A minibinder against a KTSC domain-containing protein

An arginine sits in a loop of the target, a KTSC domain-containing protein, offering a binder both a charged tip for hydrogen bonds and a long stem to lean on. Beside it lies a helical surface of mixed polar and hydrophobic character, and our 81-residue minibinder spans both. The structures and every change in binding here come from computation, not measurement.

Target sequence: MKRYRNLDGNSGVTAYECGDGFIRIRFINGDTYEYTDEATGPEHVANLRQLARAGRGLATYVSRFVHDDYARKF

Starting binder: MSEEDEELESQLTASDLTIIVQMFLRLMEEGLYEGMSQEIFERAFDEAMVEYVRLKRAGKSRKEIYEVFKRMAKRYKRLAQ

Here is the predicted structure of the unmutated complex.
């Protein structure tokens, strides 16, 4: 996984991994969630990947718009 | 948040969110959100969600909505100084 830059300085997201049609996001509590085109929606996955690379807004987007629509929780 | 704001945000589709995210990425590239705290960024993002729904309902174009978002970013940038 890549370290989330956390340009905001106080995000609850610590790391992410992007791939074709998916993103995995690790939160500060240690849980990792995988979001996929199939389970979450291709538009949401694309948005999550863009925000993750930008280092801002990822936790906000997940909590507000994706909720529990993950494919897997590790 | 207000009950009205929650109702407006509930009307956002994934396609709407894509447009909003793309607008914010452009504003970040222009440096308008550079160095801002998470709190300020979250306030701007929340305001943009509500305003997007209102502007879309009013028949505003994507170009017009982007200009509103740009003015919003400049306001927050001044507050962060």
């Amino acid at each position: 996984m890549k370290r989330y830059r956390n340009l905001d300085g106080n995000s609850g997201v610590t790391a992410y991994e992007c791939g074709d049609g998916f993103i995995r996001i690790r939160f500060i509590n240690g849980d990792t969630y995988e979001y996929t085109d199939e389970a979450t929606g291709p538009e949401h996955v694309a948005n999550l990947r863009q925000l993750a690379r930008a280092g801002r807004g990822l936790a906000t987007y997940v909590s507000r718009f994706v909720h529990d629509d993950y494919a897997r929780k590790f | 948040m207000s009950e009205e704001d929650e109702e407006l945000e509930s009307q956002l589709t994934a396609s709407d969110l894509t447009i909003i995210v793309q607008m914010f990425l452009r504003l970040m590239e222009e440096g308008l959100y550079e160095g801002m705290s998470q709190e300020i960024f979250e306030r701007a993002f929340d305001e943009a969600m509500v305003e997007y729904v209102r502007l879309k309902r009013a028949g505003k174009s994507r170009k017009e909505i982007y200009e509103v978002f740009k003015r919003m970013a400049k306001r927050y940038k001044r507050l962060a100084q």

That arginine is the target's Arg56, met by the binder's third helix and the loop before it. The binder's second helix runs across target residues Glu43, Asn47, Leu51 and Tyr61, while its first and third helices reach the target's Arg64 and Phe65. Each trial makes one mutation in the best design so far.

Versus the starting design, tryptophan in place of Tyr33 is predicted to bind worse. The tyrosine lies in the binder's loop and hydrogen-bonds through its backbone to the target's Arg56. The variant cannot be placed reliably on the target, so it is only a guess that the larger ring disturbs the loop.

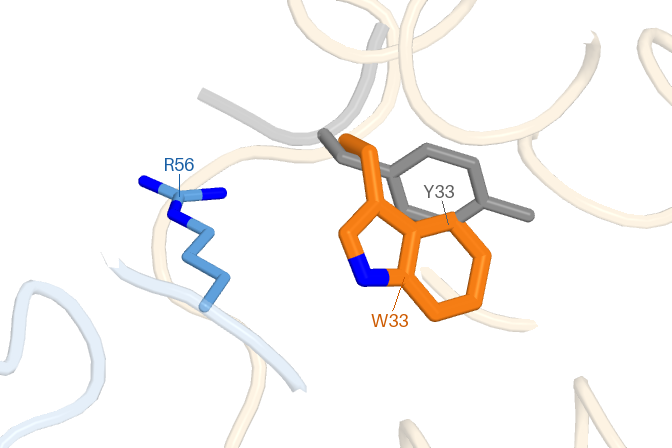
Tryptophan (orange) in place of Tyr33 (gray), with the target's Arg56 in blue. Throughout, dashed lines are the polar contacts of just the one model drawn; the text counts only contacts that most of the models share.

Assuming the binder acquires glutamate in place of Gly35, the complex is expected to be about as stable as before. Either residue only grazes the target's Arg56 from this loop position, and the added charge forms no salt bridge. Glycine stays.

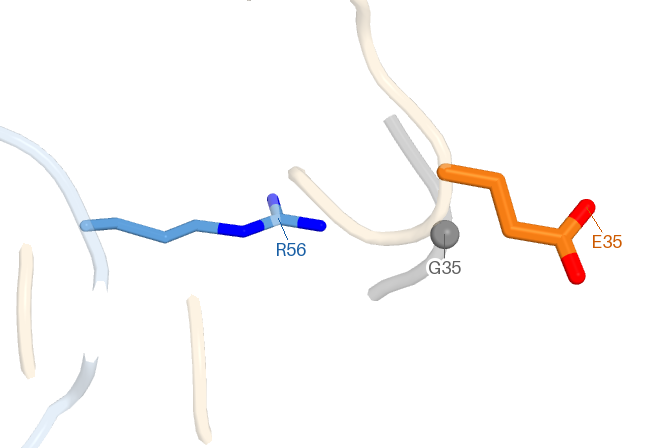
Glutamate in place of Gly35, beside the target's Arg56.

The binder with tyrosine in place of Phe41 falls far short of the starting design in predicted binding. The phenylalanine, on the third helix, rests against the target's Arg56. There may be no room or partner for an added hydroxyl, though the variant gives no trustworthy arrangement to inspect.

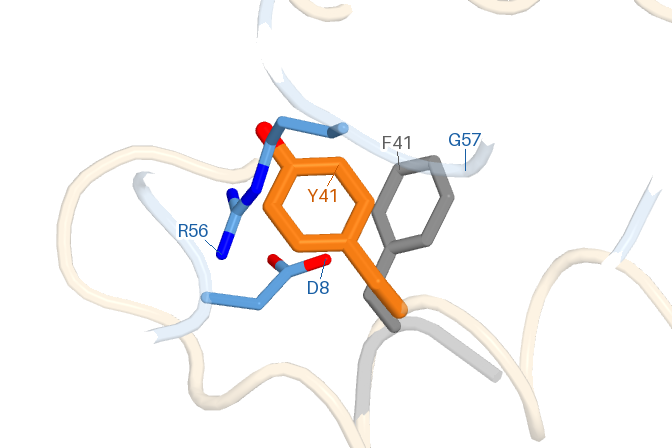
Tyrosine in place of Phe41, overlaid on the earlier design's pose, with target residues Asp8, Arg56 and Gly57.

If glutamate is introduced in place of Asp46, predicted binding improves greatly. This third-helix position already has a salt bridge to the target's Arg64; glutamate keeps it and also lies against the arginine, presumably thanks to its extra methylene. Elsewhere, hydrogen bonds appear from binder Gln22 to target Gln50 and from the binder's Gln38 backbone to target Asp8. The mutation is carried forward.

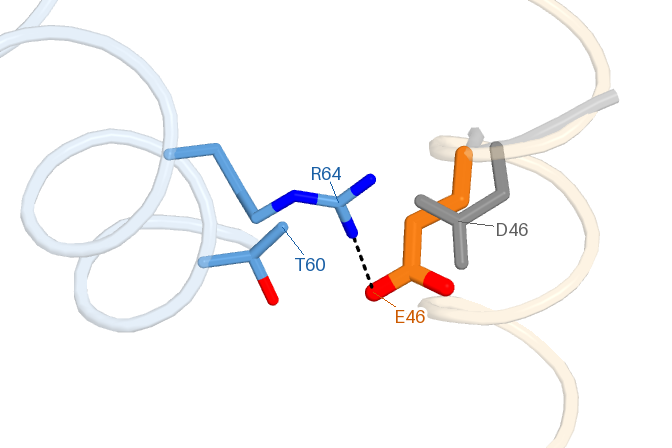
Glutamate in place of Asp46, with the target's Thr60 and Arg64.

Versus the best design so far, lysine in place of Glu39 is predicted to bind about equally well. Neither side chain makes lasting contact with the target from this spot on the third helix, which probably explains why reversing the charge matters so little. Glutamate stays.

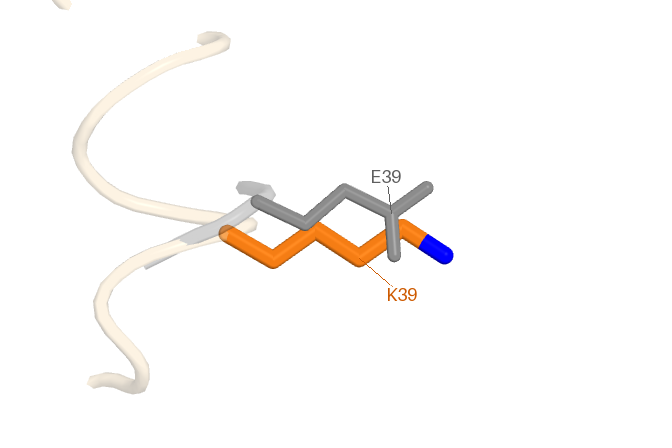
Lysine in place of Glu39, with no target residue near enough to draw.

With isoleucine in place of Leu12, the complex is expected to be less stable. Leucine reaches from the loop before the second helix onto the target's Phe65, whereas isoleucine hardly meets the ring, perhaps because it branches closer to the backbone. The hydrogen bonds recently gained by binder Gln22 and Gln38 also disappear.

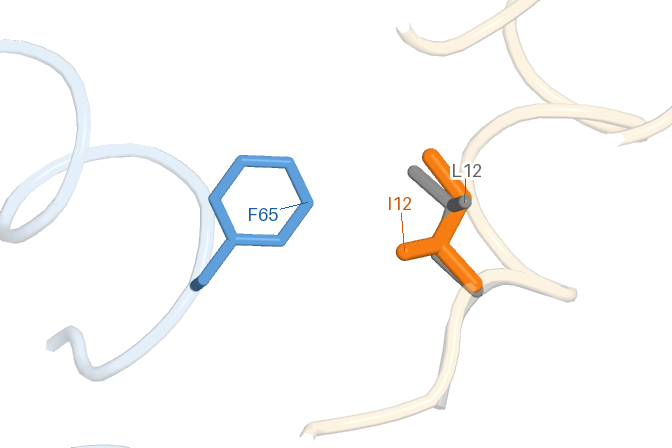
Isoleucine in place of Leu12, beside the target's Phe65.

The binder with tryptophan in place of Val21 is predicted to badly underperform the best design so far. Valine, on the second helix, nestles among the target's Asn47, Leu51 and Tyr61. An indole is probably too large for that space, although the variant has no dependable bound structure to confirm it.

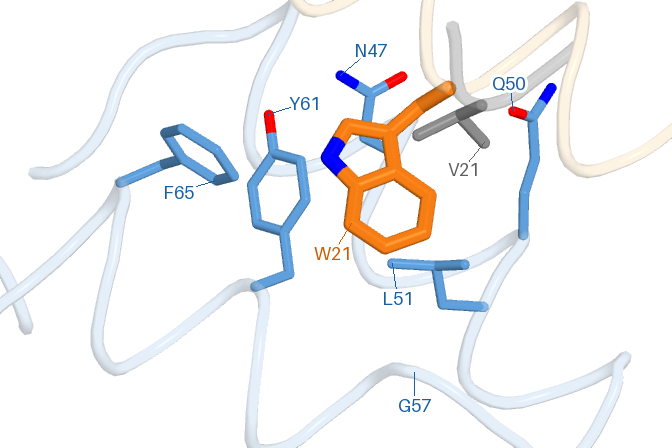
Tryptophan in place of Val21, among target residues including Asn47, Leu51 and Tyr61.

If phenylalanine goes in place of Gln38, binding is predicted to weaken. The glutamine, early in the third helix, lies against the target's Asp8 and Asn10 and makes a backbone hydrogen bond to the former. Phenylalanine holds no consistent contact, suggesting that this polar loop offers little to a hydrophobic ring.

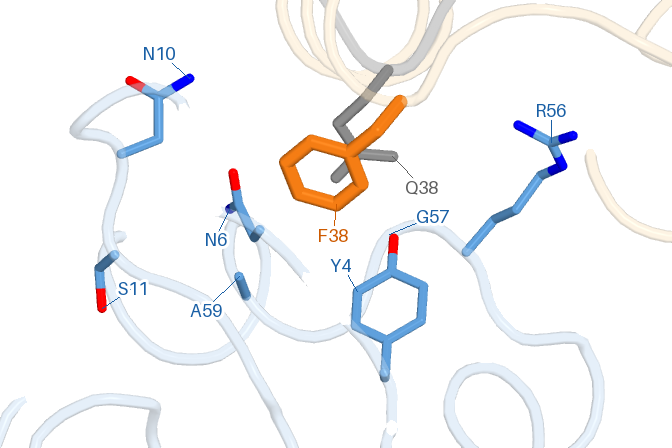
Phenylalanine in place of Gln38, near target residues including Asn10, Ser11 and Arg56.

Against the best design so far, aspartate in place of Glu42 binds better in the prediction. Both acids hydrogen-bond to the target's Thr60, but the shorter one may let the third helix settle differently. Binder Gln38 leaves target Asn10 and hydrogen-bonds to the target's Arg56 and Gly55 backbone, while binder Phe41 now also meets target Gly57. Aspartate is kept.

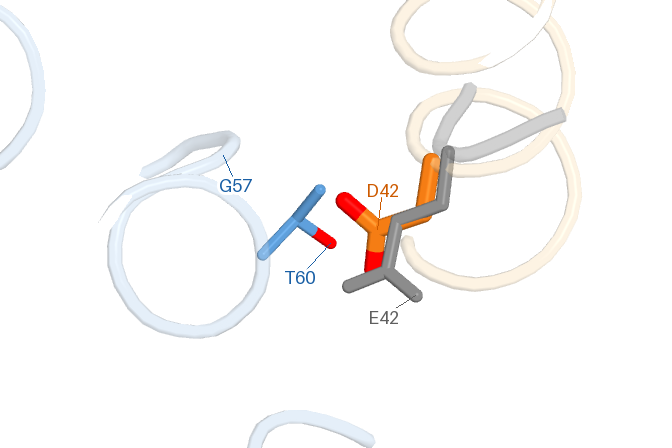
Aspartate in place of Glu42, with the target's Gly57 and Thr60.

Assuming the binder takes isoleucine in place of Glu9, the modelled complex becomes more stable. The glutamate, on the first helix, forms a salt bridge with the target's Arg64 and touches its Phe65. Isoleucine packs against both, and binder Glu6 takes over the salt bridge, so the design seems to gain hydrophobic contact without sacrificing charge pairing. This mutation is carried forward too.

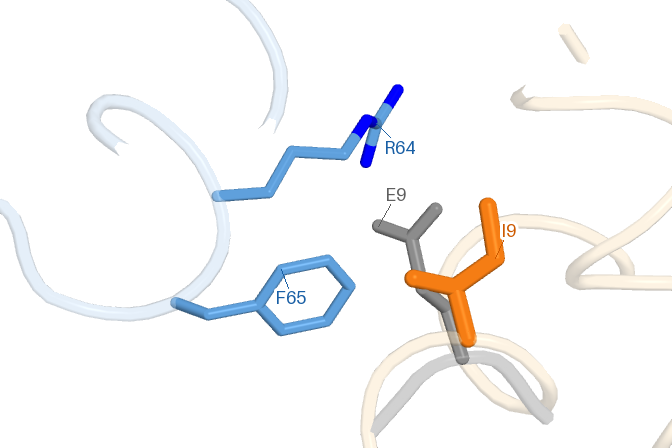
Isoleucine in place of Glu9, with the target's Arg64 and Phe65.

The binder with glutamine in place of Leu17 roughly matches the best design so far in predicted binding. This second-helix position keeps target Phe65 but loses target Tyr61, and binder Ile9 and Ala14 give up some packing. New contacts from binder Met1 and Met49 to target Arg64 may compensate. Leucine stays.

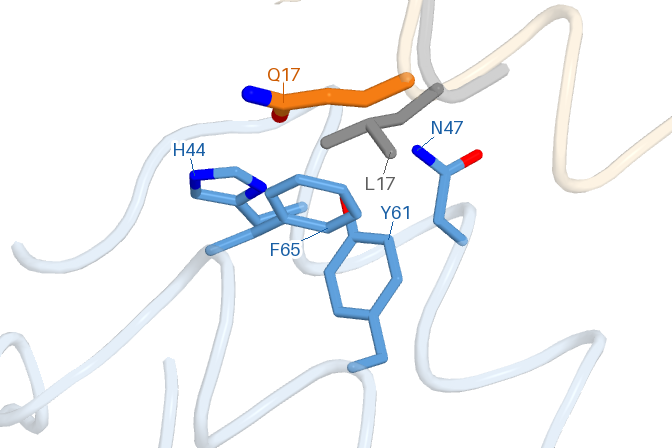
Glutamine in place of Leu17, with target residues His44, Asn47, Tyr61 and Phe65.

If tyrosine is introduced in place of Phe41 in this newer background, predicted binding weakens sharply. The ring still meets the target's Arg56 but leaves its Gly57. Binder Tyr33 and Gln38 lose their hydrogen bonds to target Arg56 and Gly55 respectively, and binder Met28 comes off target Ala54. The hydroxyl seems to unseat this whole corner.

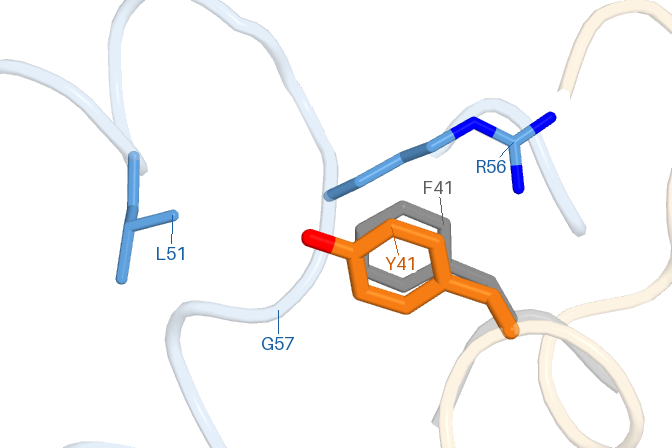
Tyrosine in place of Phe41, with target residues Leu51, Arg56 and Gly57.

Versus the best design so far, leucine in place of Phe45 is predicted to bind far worse. From the third helix, phenylalanine covers the target's Leu51 and Gly57, while leucine only brushes the glycine. Binder Tyr33 also loses its hydrogen bond to target Arg56. Glycine leaves backbone exposed, and a broad ring probably covers that better than a shorter, branched chain.

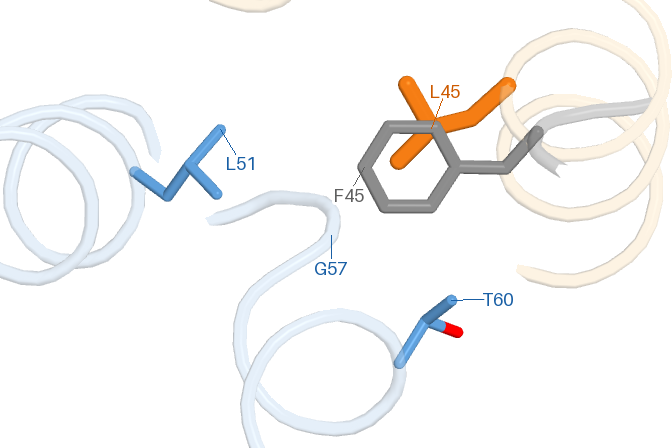
Leucine in place of Phe45, with target residues Leu51, Gly57 and Thr60.

Given isoleucine in place of Met49, the complex is expected to lose stability. Both residues reach the target's Phe65 from the third helix, while binder Met1 replaces binder Ile9 against target Arg64. These contacts do not clearly explain the loss.

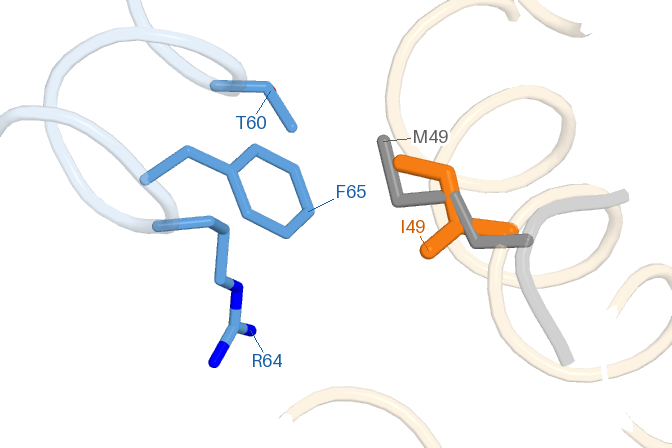
Isoleucine in place of Met49, with target residues Thr60, Arg64 and Phe65.

The binder with proline in place of Ala14 is predicted to be about level with the best design so far. Both touch the target's Glu43 and His44, although binder Ser15 loses its hydrogen bond to that glutamate. Proline is likely tolerated because it sits at the start of the second helix, where its missing amide hydrogen costs little. Alanine stays.

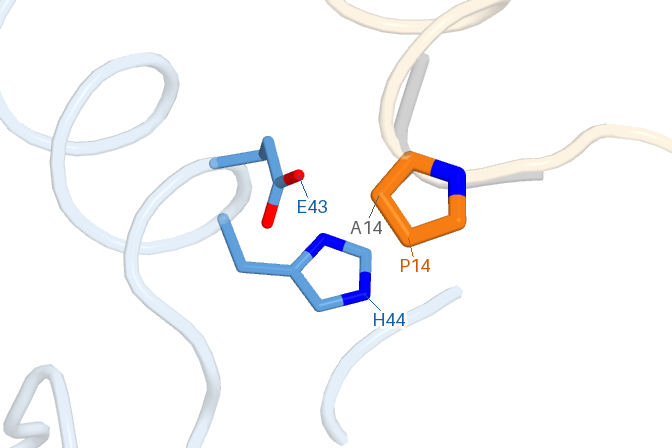
Proline in place of Ala14, beside the target's Glu43 and His44.

If tryptophan is put in place of Leu17, computed binding becomes much weaker. It retains leucine's contacts with target Tyr61 and Phe65 and adds the target's His44 and Arg64. However, binder Ile9 comes off that arginine, binder Leu12 leaves target Phe65, and binder Gln38 loses its hydrogen bond to target Arg56. The bulky ring apparently gains contact by displacing better-fitting groups.

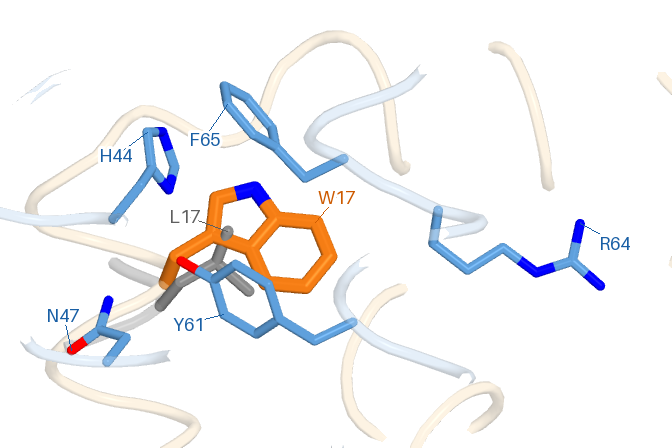
Tryptophan in place of Leu17, among target residues including His44, Tyr61, Arg64 and Phe65.

Compared with the best design so far, aspartate in place of Met28 is predicted to bind worse. Methionine, on the second helix, lies over the target's Ala54 and Arg56. Aspartate trades that packing for a salt bridge to the arginine, and binder Leu25 picks up the alanine. The charge pair probably cannot repay the lost hydrophobic cover and the cost of stripping water from a carboxylate.

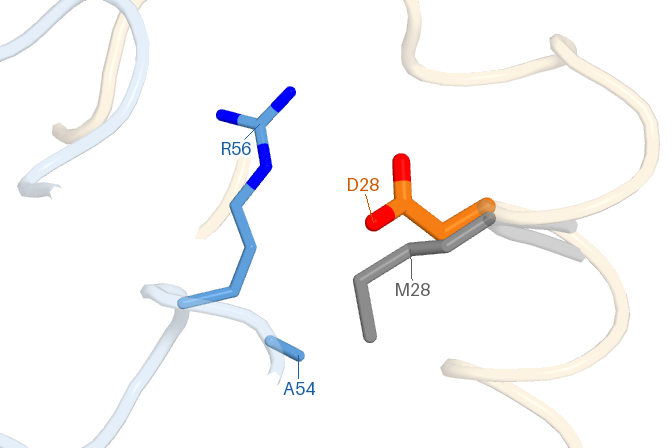
Aspartate in place of Met28, with the target's Ala54 and Arg56.

Assuming the binder acquires arginine in place of Ala14, the modelled complex is about as stable as before. Arginine keeps the contacts with target Glu43 and His44 and adds a salt bridge to the glutamate, but binder Ser15 loses its hydrogen bond there. The exchange may simply cancel out, and it is not kept.

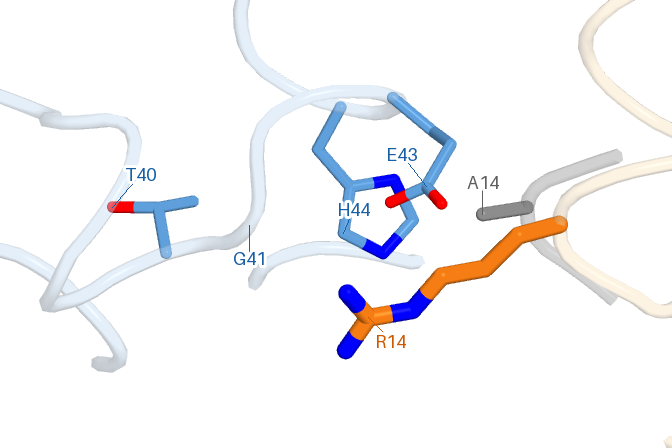
Arginine in place of Ala14, near target residues including Glu43 and His44.

The binder with asparagine in place of Gln22 is expected to match the best design so far. The shorter amide, on the second helix, scarcely reaches the target's Gln50 and loses the hydrogen bond. That bond seems to be worth little, perhaps because water can substitute. Glutamine stays.

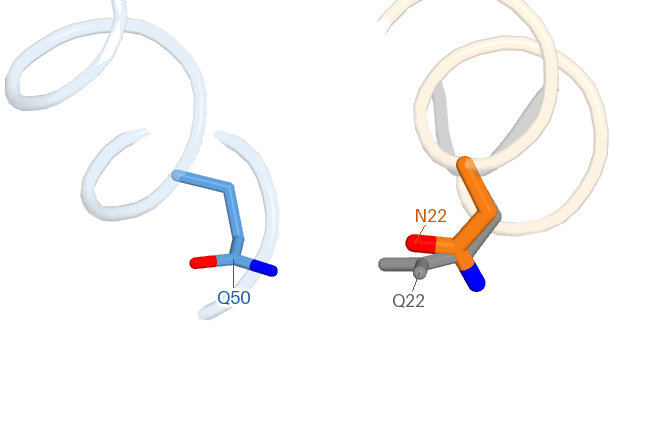
Asparagine in place of Gln22, beside the target's Gln50.

The best design overall carries isoleucine in place of Glu9, aspartate in place of Glu42 and glutamate in place of Asp46. It is predicted to bind far better than the starting design, with a confidently modelled interface.

Final binder: MSEEDEELISQLTASDLTIIVQMFLRLMEEGLYEGMSQEIFDRAFEEAMVEYVRLKRAGKSRKEIYEVFKRMAKRYKRLAQ

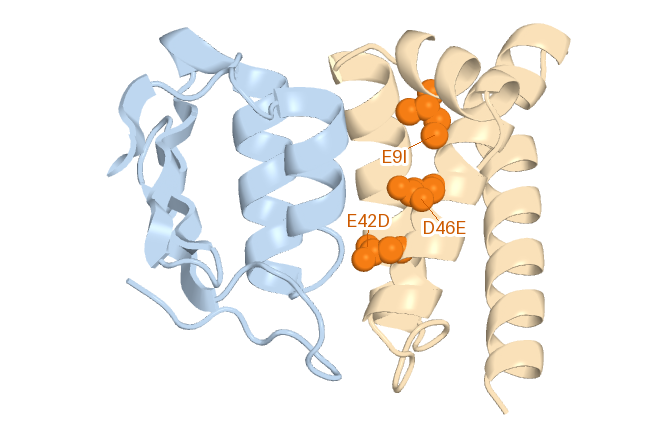
The final complex, with the target pale blue, the binder pale orange and side chains that differ from the start as orange spheres.

Against this target, the predictions favor phenylalanines at binder positions 41 and 45, covering the target's Leu51, Arg56 and Gly57. Nearby, they prefer the binder's Met28, Tyr33 and polar Gln38 to the alternatives tried. The acids need the appropriate length: a short aspartate at binder position 42 for target Thr60, and a longer glutamate at binder position 46 for target Arg64. Around the target's Phe65 they favor hydrophobic side chains of particular shapes, the binder's Ile9, Leu12 and Met49, with its Glu6 supplying charge alongside.

Binder positions 14, 22, 35 and 39 tolerate the mutations tried, and position 17 accepts glutamine. The predictions argue against tryptophan at binder positions 17, 21 and 33, a ring hydroxyl at 41, a smaller leucine at 45, and trading the packing at 28 for a salt bridge.